Nanobody edits against an actinomycete rhodanese domain-containing protein

Target, a rhodanese domain-containing protein from Actinomycetes (possibly a single domain of it): MREVPLDALIEAHPLGATVLDVREQQEYLSGHVPGAIHIPMGEVPARLQDVPHAQPLYVICASGGRSQVSAAQLEAAGYEAVSVQEGTKGWIARGQAVVTGGSPN

Starting nanobody, numbered sequentially along the chain: EVQLLESGGGLVQPGGSLRLSCAASGRTSGIINMAWFRQAPGKERELVSEITLRGSAFYADSVKGRFTISRDNSKNTLYLQMNSLKPEDTAVYYCNAEVYEALELYDYWGQGTLVTVSS

In silico complex, binder last:
């Protein structure tokens, strides 16, 4: 399972990076990386058809722990998934914009 | 506000076991995720394990296979079963709860419980 530093996502995001947020629904609703698709970690193995196709797929959670689990599962299923270190809390701490609510944007 | 109280720390020999508990009180209805962190002398606090409201868990590589996180939502209590303890597990262990209330997320922390693994 591959990890990337948060700076890698910050740099790739304006270029159209594809992000999968694996946090719980309430966490996603409270603020998420703009454009992030939401699938809670516990649902990822049963919802592979909903996982976006990208090379790489950036998998993010709150702090970088849960996303390691999901990225490993996705990699085993043939996705090019990377886990984002520091997570959404790091994204917010760096002053990056978030979207609230249930829509990616 | 949520208050977190850890218990179960102590001195144990290498290879031994301990079970940590963390009781949450106060406005607990909004708790979604709970976690154990630890801080060893001279090191930064690190995530040990995390469990979601629905029971999905993460474990740091250093503890995987030896530690088990669990929660009892009816008692608002978090547990950490620590088996096969090593000297490098010596640290103050902190309980964390993430609370969703009024469309905001809040983190609450306990005061910590000391675990010492020594011959």
């Amino acid at each position: 399972m591959r990890e990337v530093p948060l700076d890698a996502l910050i740099e790739a995001h304006p270029l159209g990076a594809t992000v999968l947020d694996v946090r719980e629904q309430q966490e996603y609703l409270s603020g998420h990386v703009p454009g992030a698709i939401h699938i809670p970690m516990g649902e990822v193995p049963a919802r592979l058809q909903d996982v976006p196709h990208a090379q790489p797929l950036y998998v993010i959670c709150a702090s970088g722990g849960r996303s390691q689990v999901s990225a490993a599962q996705l990699e085993a299923a043939g996705y090019e998934a990377v886990s984002v270190q520091e997570g959404t809390k790091g994204w917010i701490a760096r002053g990056q914009a978030v979207v609230t609510g249930g829509s990616p944007n | 506000e949520v208050q977190l109280l850890e218990s179960g720390g102590g001195l144990v020999q290498p290879g031994g076991s301990l079970r940590l508990s963390c009781a949450a009180s106060g406005r607990t209805s909004g708790i979604i995720n709970m976690a154990w962190f630890r801080q060893a002398p001279g090191k930064e606090r690190e995530l040990v394990s995390e469990i979601t409201l629905r029971g999905s868990a993460f474990y740091a590589d250093s503890v995987k296979g030896r530690f088990t996180i669990s929660r009892d939502n009816s008692k608002n209590t978090l547990y950490l079963q620590m088996n096969s303890l090593k000297p490098e597990d010596t640290a103050v262990y902190y309980c964390n709860a993430e609370v969703y209330e009024a469309l905001e997320l809040y983190d609450y922390w306990g005061q910590g419980t000391l675990v010492t693994v020594s011959s």

All structures and binding changes described here are computed predictions, not experimental observations.

Trial 1. Carrying the edit phenylalanine 58 to leucine, the binder is probably far weaker than the template (the best design so far, here the starting nanobody). In the template, Phe58 of CDR2 lies against the target's helical residues Gly65, Gln68 and Val69. With leucine, the model cannot place the binder reliably. Glycine leaves the helix backbone exposed, and a flat ring may cover such a surface better than a smaller, branched side chain.

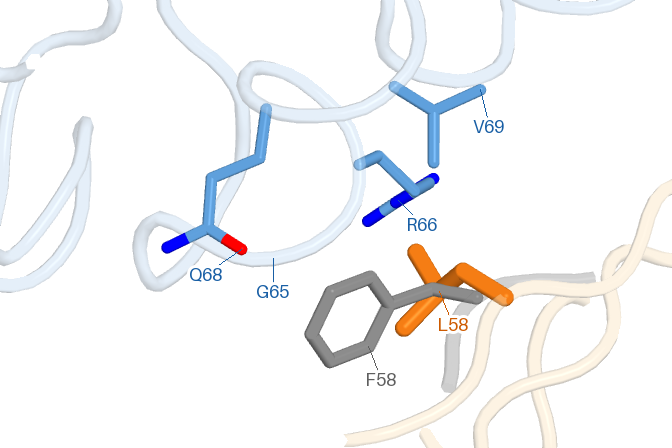
Phenylalanine 58 to leucine beside target Gly65, Arg66, Gln68 and Val69, with the old side chain in gray, the new one in orange and the target's residues in blue. Dashes in these pictures mark polar contacts in a single prediction; the text goes by what most predictions agree on, which may be fewer bonds.

Trial 2. Glutamate 50 to serine plus tyrosine 100 to serine vs. the template: predicted to be much weaker. Glu50 in CDR2 rests against the target's Arg66 and forms a salt bridge with it, while Tyr100 in CDR3 leans on the target's Gln26. No dependable complex emerges for the variant. Serine is short and neutral, so the binder gives up both a charge pair and an aromatic surface, and either loss could be responsible.

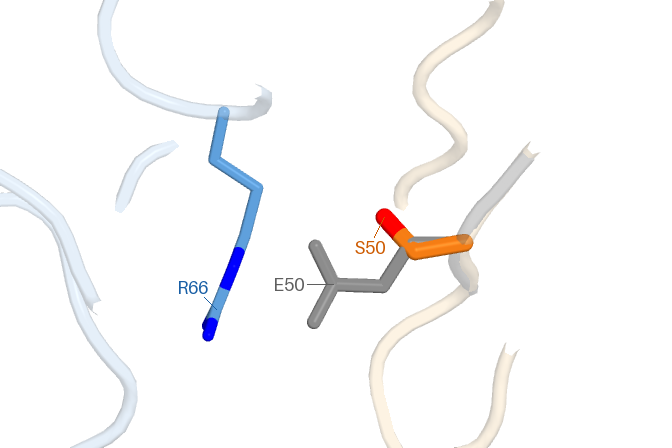
Glutamate 50 to serine near target Arg66, with the variant laid onto the template's pose.

Trial 3. With phenylalanine 58 to tryptophan and leucine 105 to isoleucine, the modelled association with the target seems to deteriorate sharply. The template's Phe58 covers the target helix around Gly65, and its Leu105, in CDR3, touches the target's Glu27 and Ser30. The variant's binding position is uncertain. Tryptophan keeps an aromatic face but may be too large for the spot, and isoleucine branches closer to the backbone than leucine does. The two effects cannot be separated here.

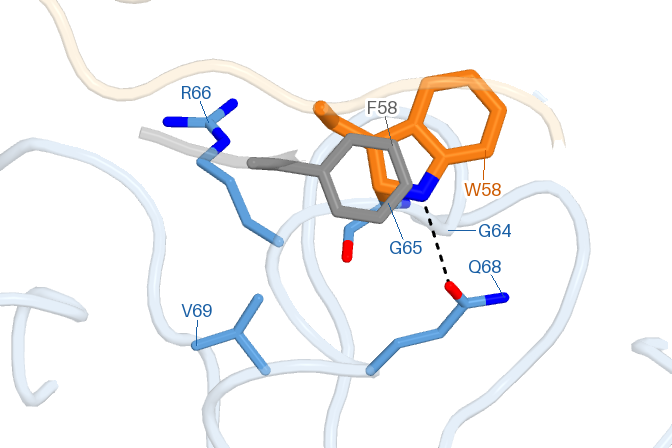
Phenylalanine 58 to tryptophan beside target Gly65, Arg66, Gln68 and Val69.

Trial 4. Carrying aspartate 107 to asparagine, the binder is expected to be far weaker than the template. Asp107 in CDR3 makes a salt bridge with the target's Lys89, and after the edit the model finds no convincing way to dock the binder. Asparagine has nearly the same size and shape as aspartate but is neutral, which points to the negative charge as the feature that matters.

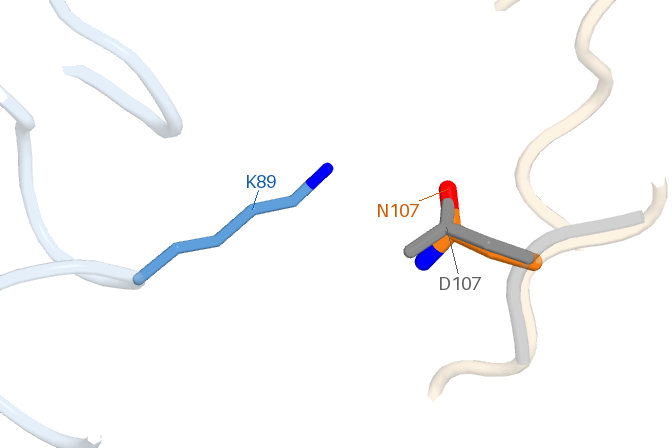
Aspartate 107 to asparagine near target Lys89.

Trial 5. Serine 56 to glycine plus leucine 105 to proline vs. the template: weaker in the prediction. Ser56 in CDR2 only grazes the target's Met41 and Gly42, and Gly56 still brushes Met41. Pro105 makes no lasting contact, where leucine meets the target's Glu27 and Ser30.

Neighbouring contacts shift too. The binder's Ile32 trades the target's Glu27 for Glu24, Tyr100 picks up Glu27 while Glu98 loses it, and the salt bridge from Asp107 to the target's Lys89 disappears. Proline restricts the backbone and may reshape CDR3, although a contribution from the more flexible Gly56 cannot be excluded.

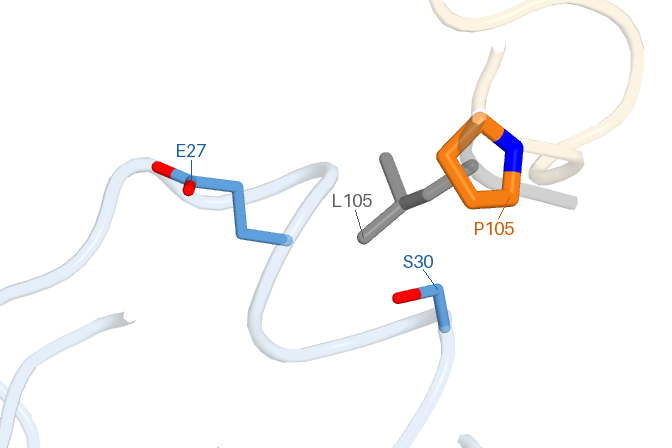
Leucine 105 to proline near target Glu27 and Ser30.

Trial 6. With isoleucine 32 to phenylalanine and leucine 105 to isoleucine, the computed association seems to deteriorate greatly. Ile32 in CDR1 sits against the target's Gln26 and Glu27, on the same helix that Leu105 touches. The variant has no well-defined place on the target. A phenyl ring may crowd that helix, but Ile105 is also present in trial 3 and could account for both results.

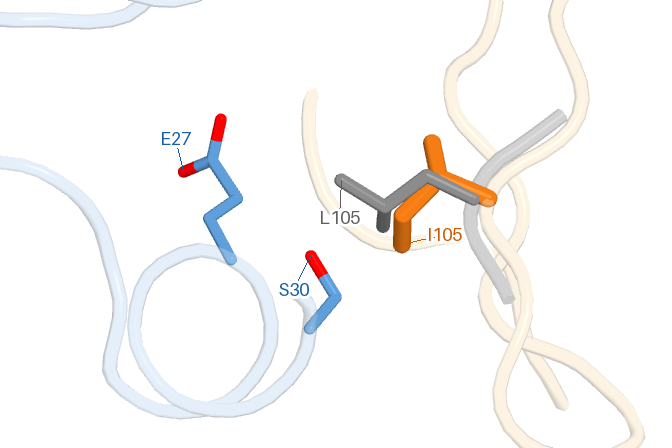
Leucine 105 to isoleucine near target Glu27 and Ser30, with the variant laid onto the template's pose.

Trial 7. Carrying asparagine 33 to aspartate and leucine 105 to histidine, the binder is probably much weaker than the template. Asn33 in CDR1 hydrogen bonds to the target's Glu27, which Leu105 also contacts. The model is unsure how the variant would bind. Aspartate replaces a hydrogen bond donor with a negative charge next to an acidic target residue, a likely source of repulsion. Histidine also puts a polar ring in place of a hydrophobic side chain, so neither edit can be singled out.

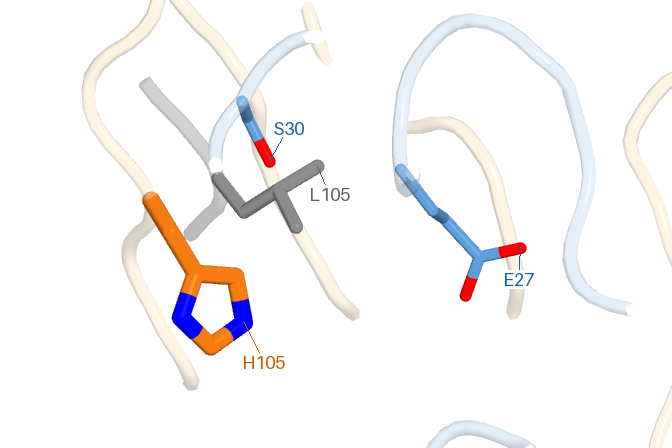
Leucine 105 to histidine near target Glu27 and Ser30.

Trial 8. Aspartate 107 to tyrosine vs. the template: predicted to be far weaker. Tyrosine cannot reproduce the salt bridge between the binder's Asp107 and the target's Lys89, and no trustworthy complex is obtained. An aromatic ring can interact favorably with lysine, but it does not appear to compensate here. A small and a large neutral replacement give the same result, strengthening the case for an acid at this position.

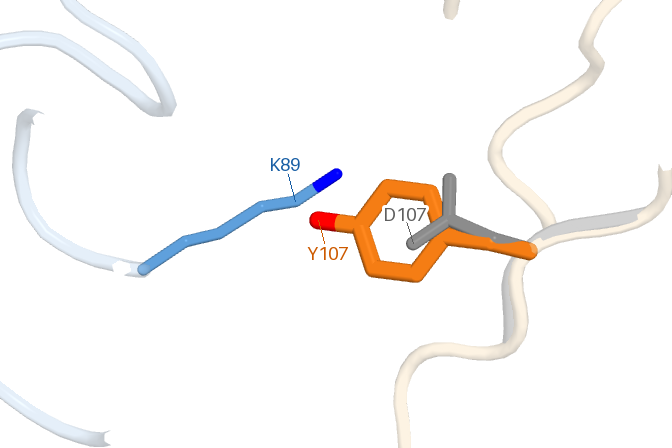
Aspartate 107 to tyrosine near target Lys89, with the variant laid onto the template's pose.

Trial 9. With tyrosine 100 to phenylalanine, the predicted association seems to improve. The binder's ring rests on the target's Gln26 both before and after, so the contacts do not explain the gain. The edit removes only a hydroxyl group, which has no hydrogen bond to the target, and a less polar ring may be easier to bury. Phe100 is carried forward in the new template.

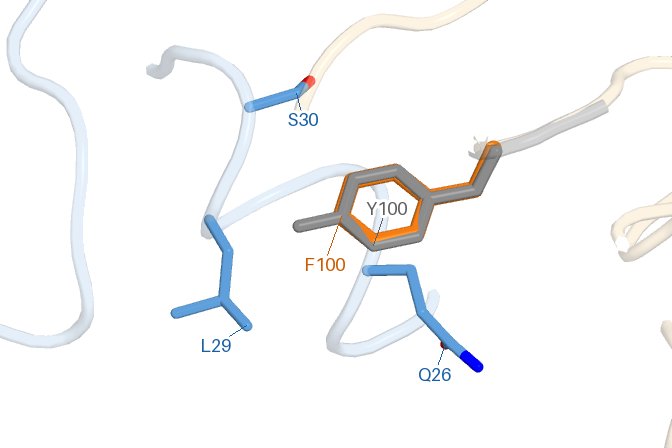
Tyrosine 100 to phenylalanine beside target Gln26, Leu29 and Ser30.

Trial 10. Carrying glutamate 98 to leucine and aspartate 107 to alanine, the binder is expected to be much weaker than the template. Both CDR3 acids form salt bridges with the target's Lys89, though Glu98 also lies close to the like charge of the target's Glu27. The variant cannot be positioned with any certainty. Leucine would relieve that repulsion, but the pair of edits leaves Lys89 without either partner. Since losing Asp107 alone is very costly in trials 4 and 8, this says little about Glu98 itself.

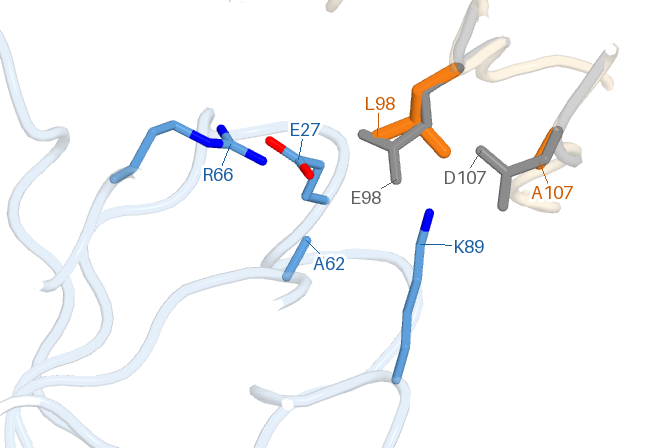
Glutamate 98 to leucine and aspartate 107 to alanine near target Glu27, Arg66 and Lys89, with the variant laid onto the template's pose.

Trial 11. Asparagine 33 to histidine plus alanine 57 to phenylalanine vs. the template: stronger, according to the model. The binder gives up the hydrogen bond from Asn33 to the target's Glu27, and His33 makes only light contact with the target's Arg66. Phe57 in CDR2 skims the target's Met41 and Val69, much as alanine does.

The clearer changes are nearby. The binder's Glu50 adds a hydrogen bond to the backbone of Arg66, Thr52 settles against Arg66 and Ser56 against Met41, while Leu105 loses touch with the target's Ser30. The gain may therefore come from a better seated CDR2. Both edits enter the template.

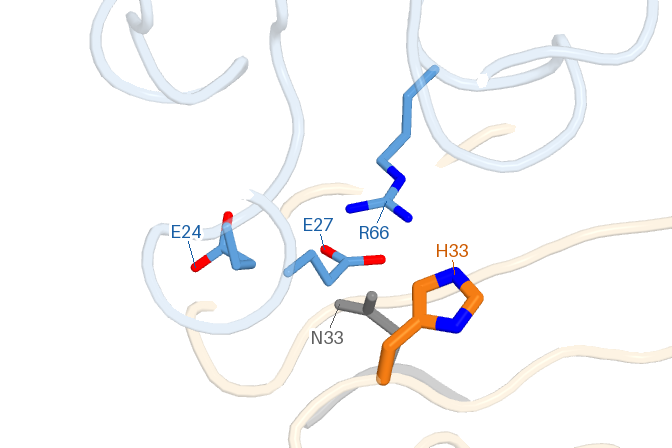
Asparagine 33 to histidine near target Glu24, Glu27 and Arg66.

Trial 12. With phenylalanine 57 to alanine, which restores the starting residue, the modelled association seems to deteriorate markedly. Ala57 retains only a faint contact with the target's Val69. The binder also loses the salt bridge from Arg54 to the target's Glu43 and the contact between Ser56 and the target's Met41. This single reversal shows that Phe57 matters in the prediction when His33 is present. As its own contacts are slight, the ring probably acts indirectly, perhaps by bracing CDR2. The template keeps Phe57.

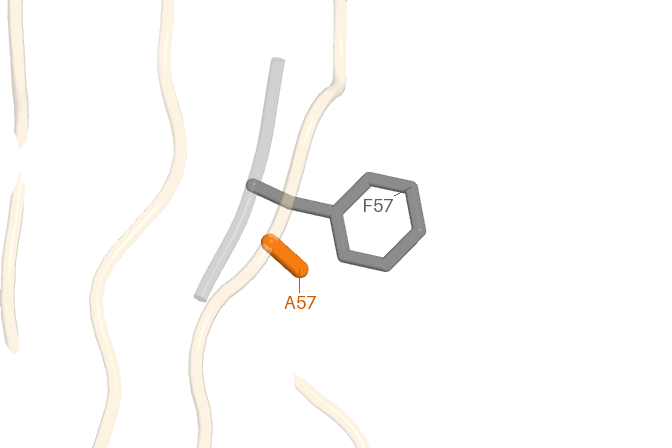
Phenylalanine 57 to alanine, with no target residue close enough to be drawn.

Trial 13. Carrying isoleucine 32 to valine and leucine 53 to tyrosine, the binder is probably stronger than the template. The smaller Val32 stays against the target's Gln26 but no longer reaches Glu27. Leu53 in CDR2 has no consistent contact, whereas Tyr53 lies against the target's Glu24 and Gln26 and hydrogen bonds to Gln26.

Around them, the binder's His33 gains a hydrogen bond to the target's Arg66, Thr52 gains one to Glu24, and Arg54 comes to rest on Glu24. Tyrosine offers both a broad ring and a polar group, which plausibly suits this polar patch, and valine may leave it room. Neither edit is tested alone, and both are carried forward.

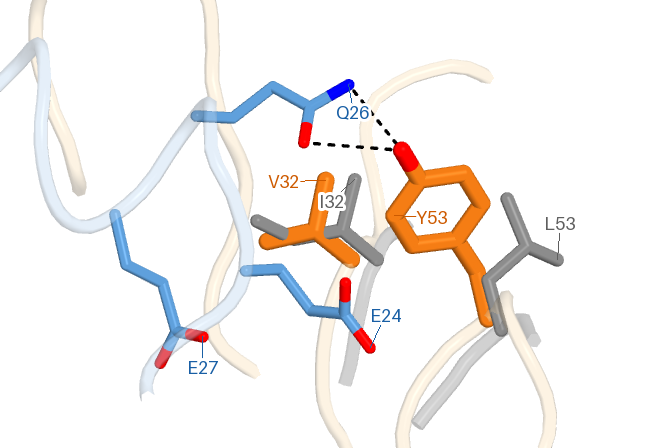
Isoleucine 32 to valine and leucine 53 to tyrosine beside target Glu24, Gln26 and Glu27.

Trial 14. Threonine 52 to tyrosine plus arginine 54 to lysine vs. the template: computed to be far weaker. In CDR2, Thr52 fits against the target's Glu24 and Arg66 and hydrogen bonds to Glu24, a loop residue. Arg54 forms salt bridges with both Glu24 and the target's Glu43. The model settles on no clear arrangement for the variant. Tyrosine may be too bulky for the space threonine occupies, and lysine, though still positive, lacks the broad guanidinium group that helps arginine span two acids.

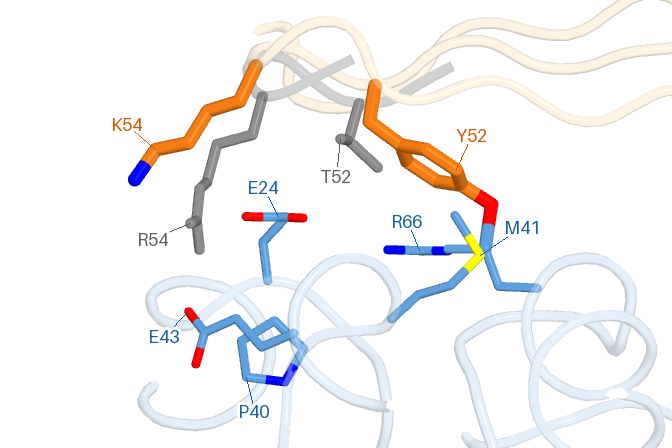
Threonine 52 to tyrosine and arginine 54 to lysine near target Glu24, Met41, Glu43 and Arg66.

Trial 15. With phenylalanine 58 to threonine, the predicted association seems to deteriorate severely. In the current template, the binder's Phe58 covers the target's Gly65 and Gln68, and without it the placement of the binder becomes unreliable. Threonine is small and polar and probably leaves that stretch of helix uncovered. Together with leucine in trial 1, this suggests that the site needs a flat aromatic surface.

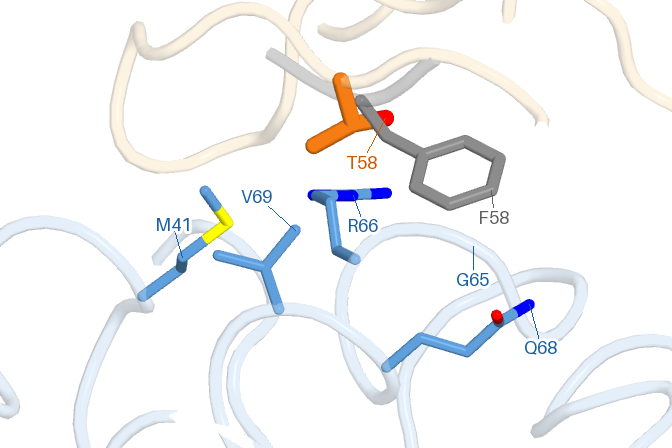
Phenylalanine 58 to threonine near target Gly65, Arg66, Gln68 and Val69, with the variant laid onto the template's pose.

Trial 16. Carrying threonine 52 to valine and arginine 54 to asparagine, the binder is expected to be much weaker than the template. Valine is shaped like threonine and still touches the target's Glu24 and Arg66, but it has no hydroxyl for the hydrogen bond to Glu24. Asn54 just brushes Glu24, and both of arginine's salt bridges are gone.

The binder's His33 also loses its hydrogen bond to Arg66, and Tyr53 loses its contact with Glu24 and its hydrogen bond to the target's Gln26. These polar interactions appear to support one another, though the share of each edit is unknown.

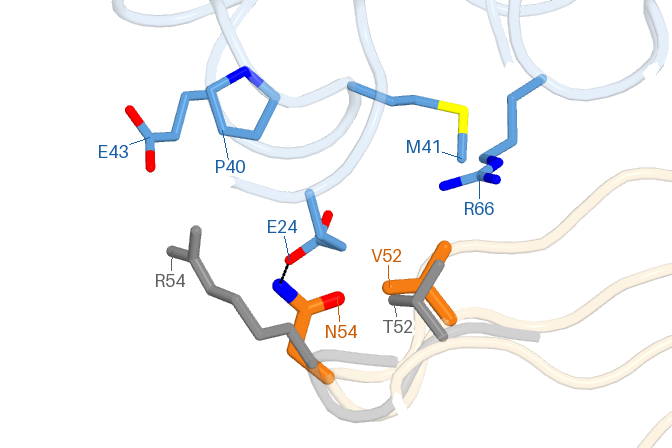
Threonine 52 to valine and arginine 54 to asparagine near target Glu24, Met41, Glu43 and Arg66.

The best design overall is the template from trial 13, which differs from the start by Val32, His33, Tyr53, Phe57 and Phe100. It is predicted to bind far more strongly than the starting nanobody, and its interface is modelled with confidence.

Final sequence: EVQLLESGGGLVQPGGSLRLSCAASGRTSGIVHMAWFRQAPGKERELVSEITYRGSFFYADSVKGRFTISRDNSKNTLYLQMNSLKPEDTAVYYCNAEVFEALELYDYWGQGTLVTVSS

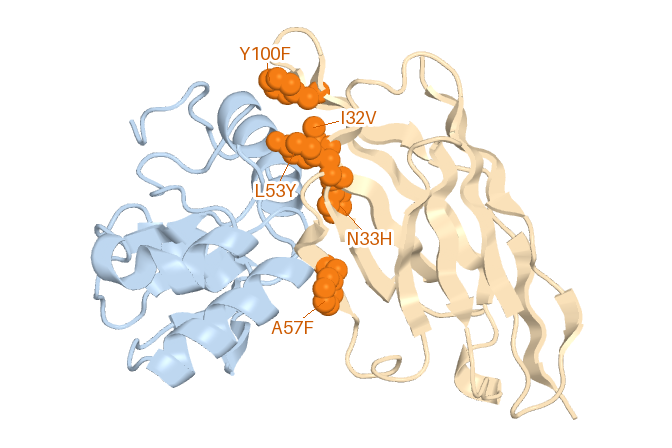
The whole final complex, with the target in pale blue, the binder in pale orange and the side chains that differ from the start as orange spheres.

Against this target, the predictions favor a binder that matches the charged residues of the site. The target's Lys89 is met by the binder's Asp107 and Glu98, with the firmest evidence for an acid at 107. The target's Arg66 is held by Glu50 and His33. Its Glu24 and Glu43 pair with Arg54, while the small, hydroxyl-bearing Thr52 adds a hydrogen bond to Glu24. Apart from Asp107, these positions are edited only in pairs, so their individual importance is less certain.

The predictions also favor aromatic rings at particular places on the binder: Phe58 over the target's Gly65 and Gln68, Phe100 against Gln26 and Ser30, and Phe57 as a likely support for CDR2 near Met41. Tyr53, together with the compact Val32, engages the target's Gln26, and Leu105 keeps contact with Glu27.

The clearest things to avoid in the binder are a neutral residue at 107, leucine or threonine at 58, and a return to alanine at 57. On the weaker evidence of paired edits, the predictions also disfavor bulky residues at 32 and 52, tryptophan at 58, an acid at 33 near the target's Glu27, serine at 50 or 100, and replacing Thr52, Arg54 or Leu105, even with similar side chains.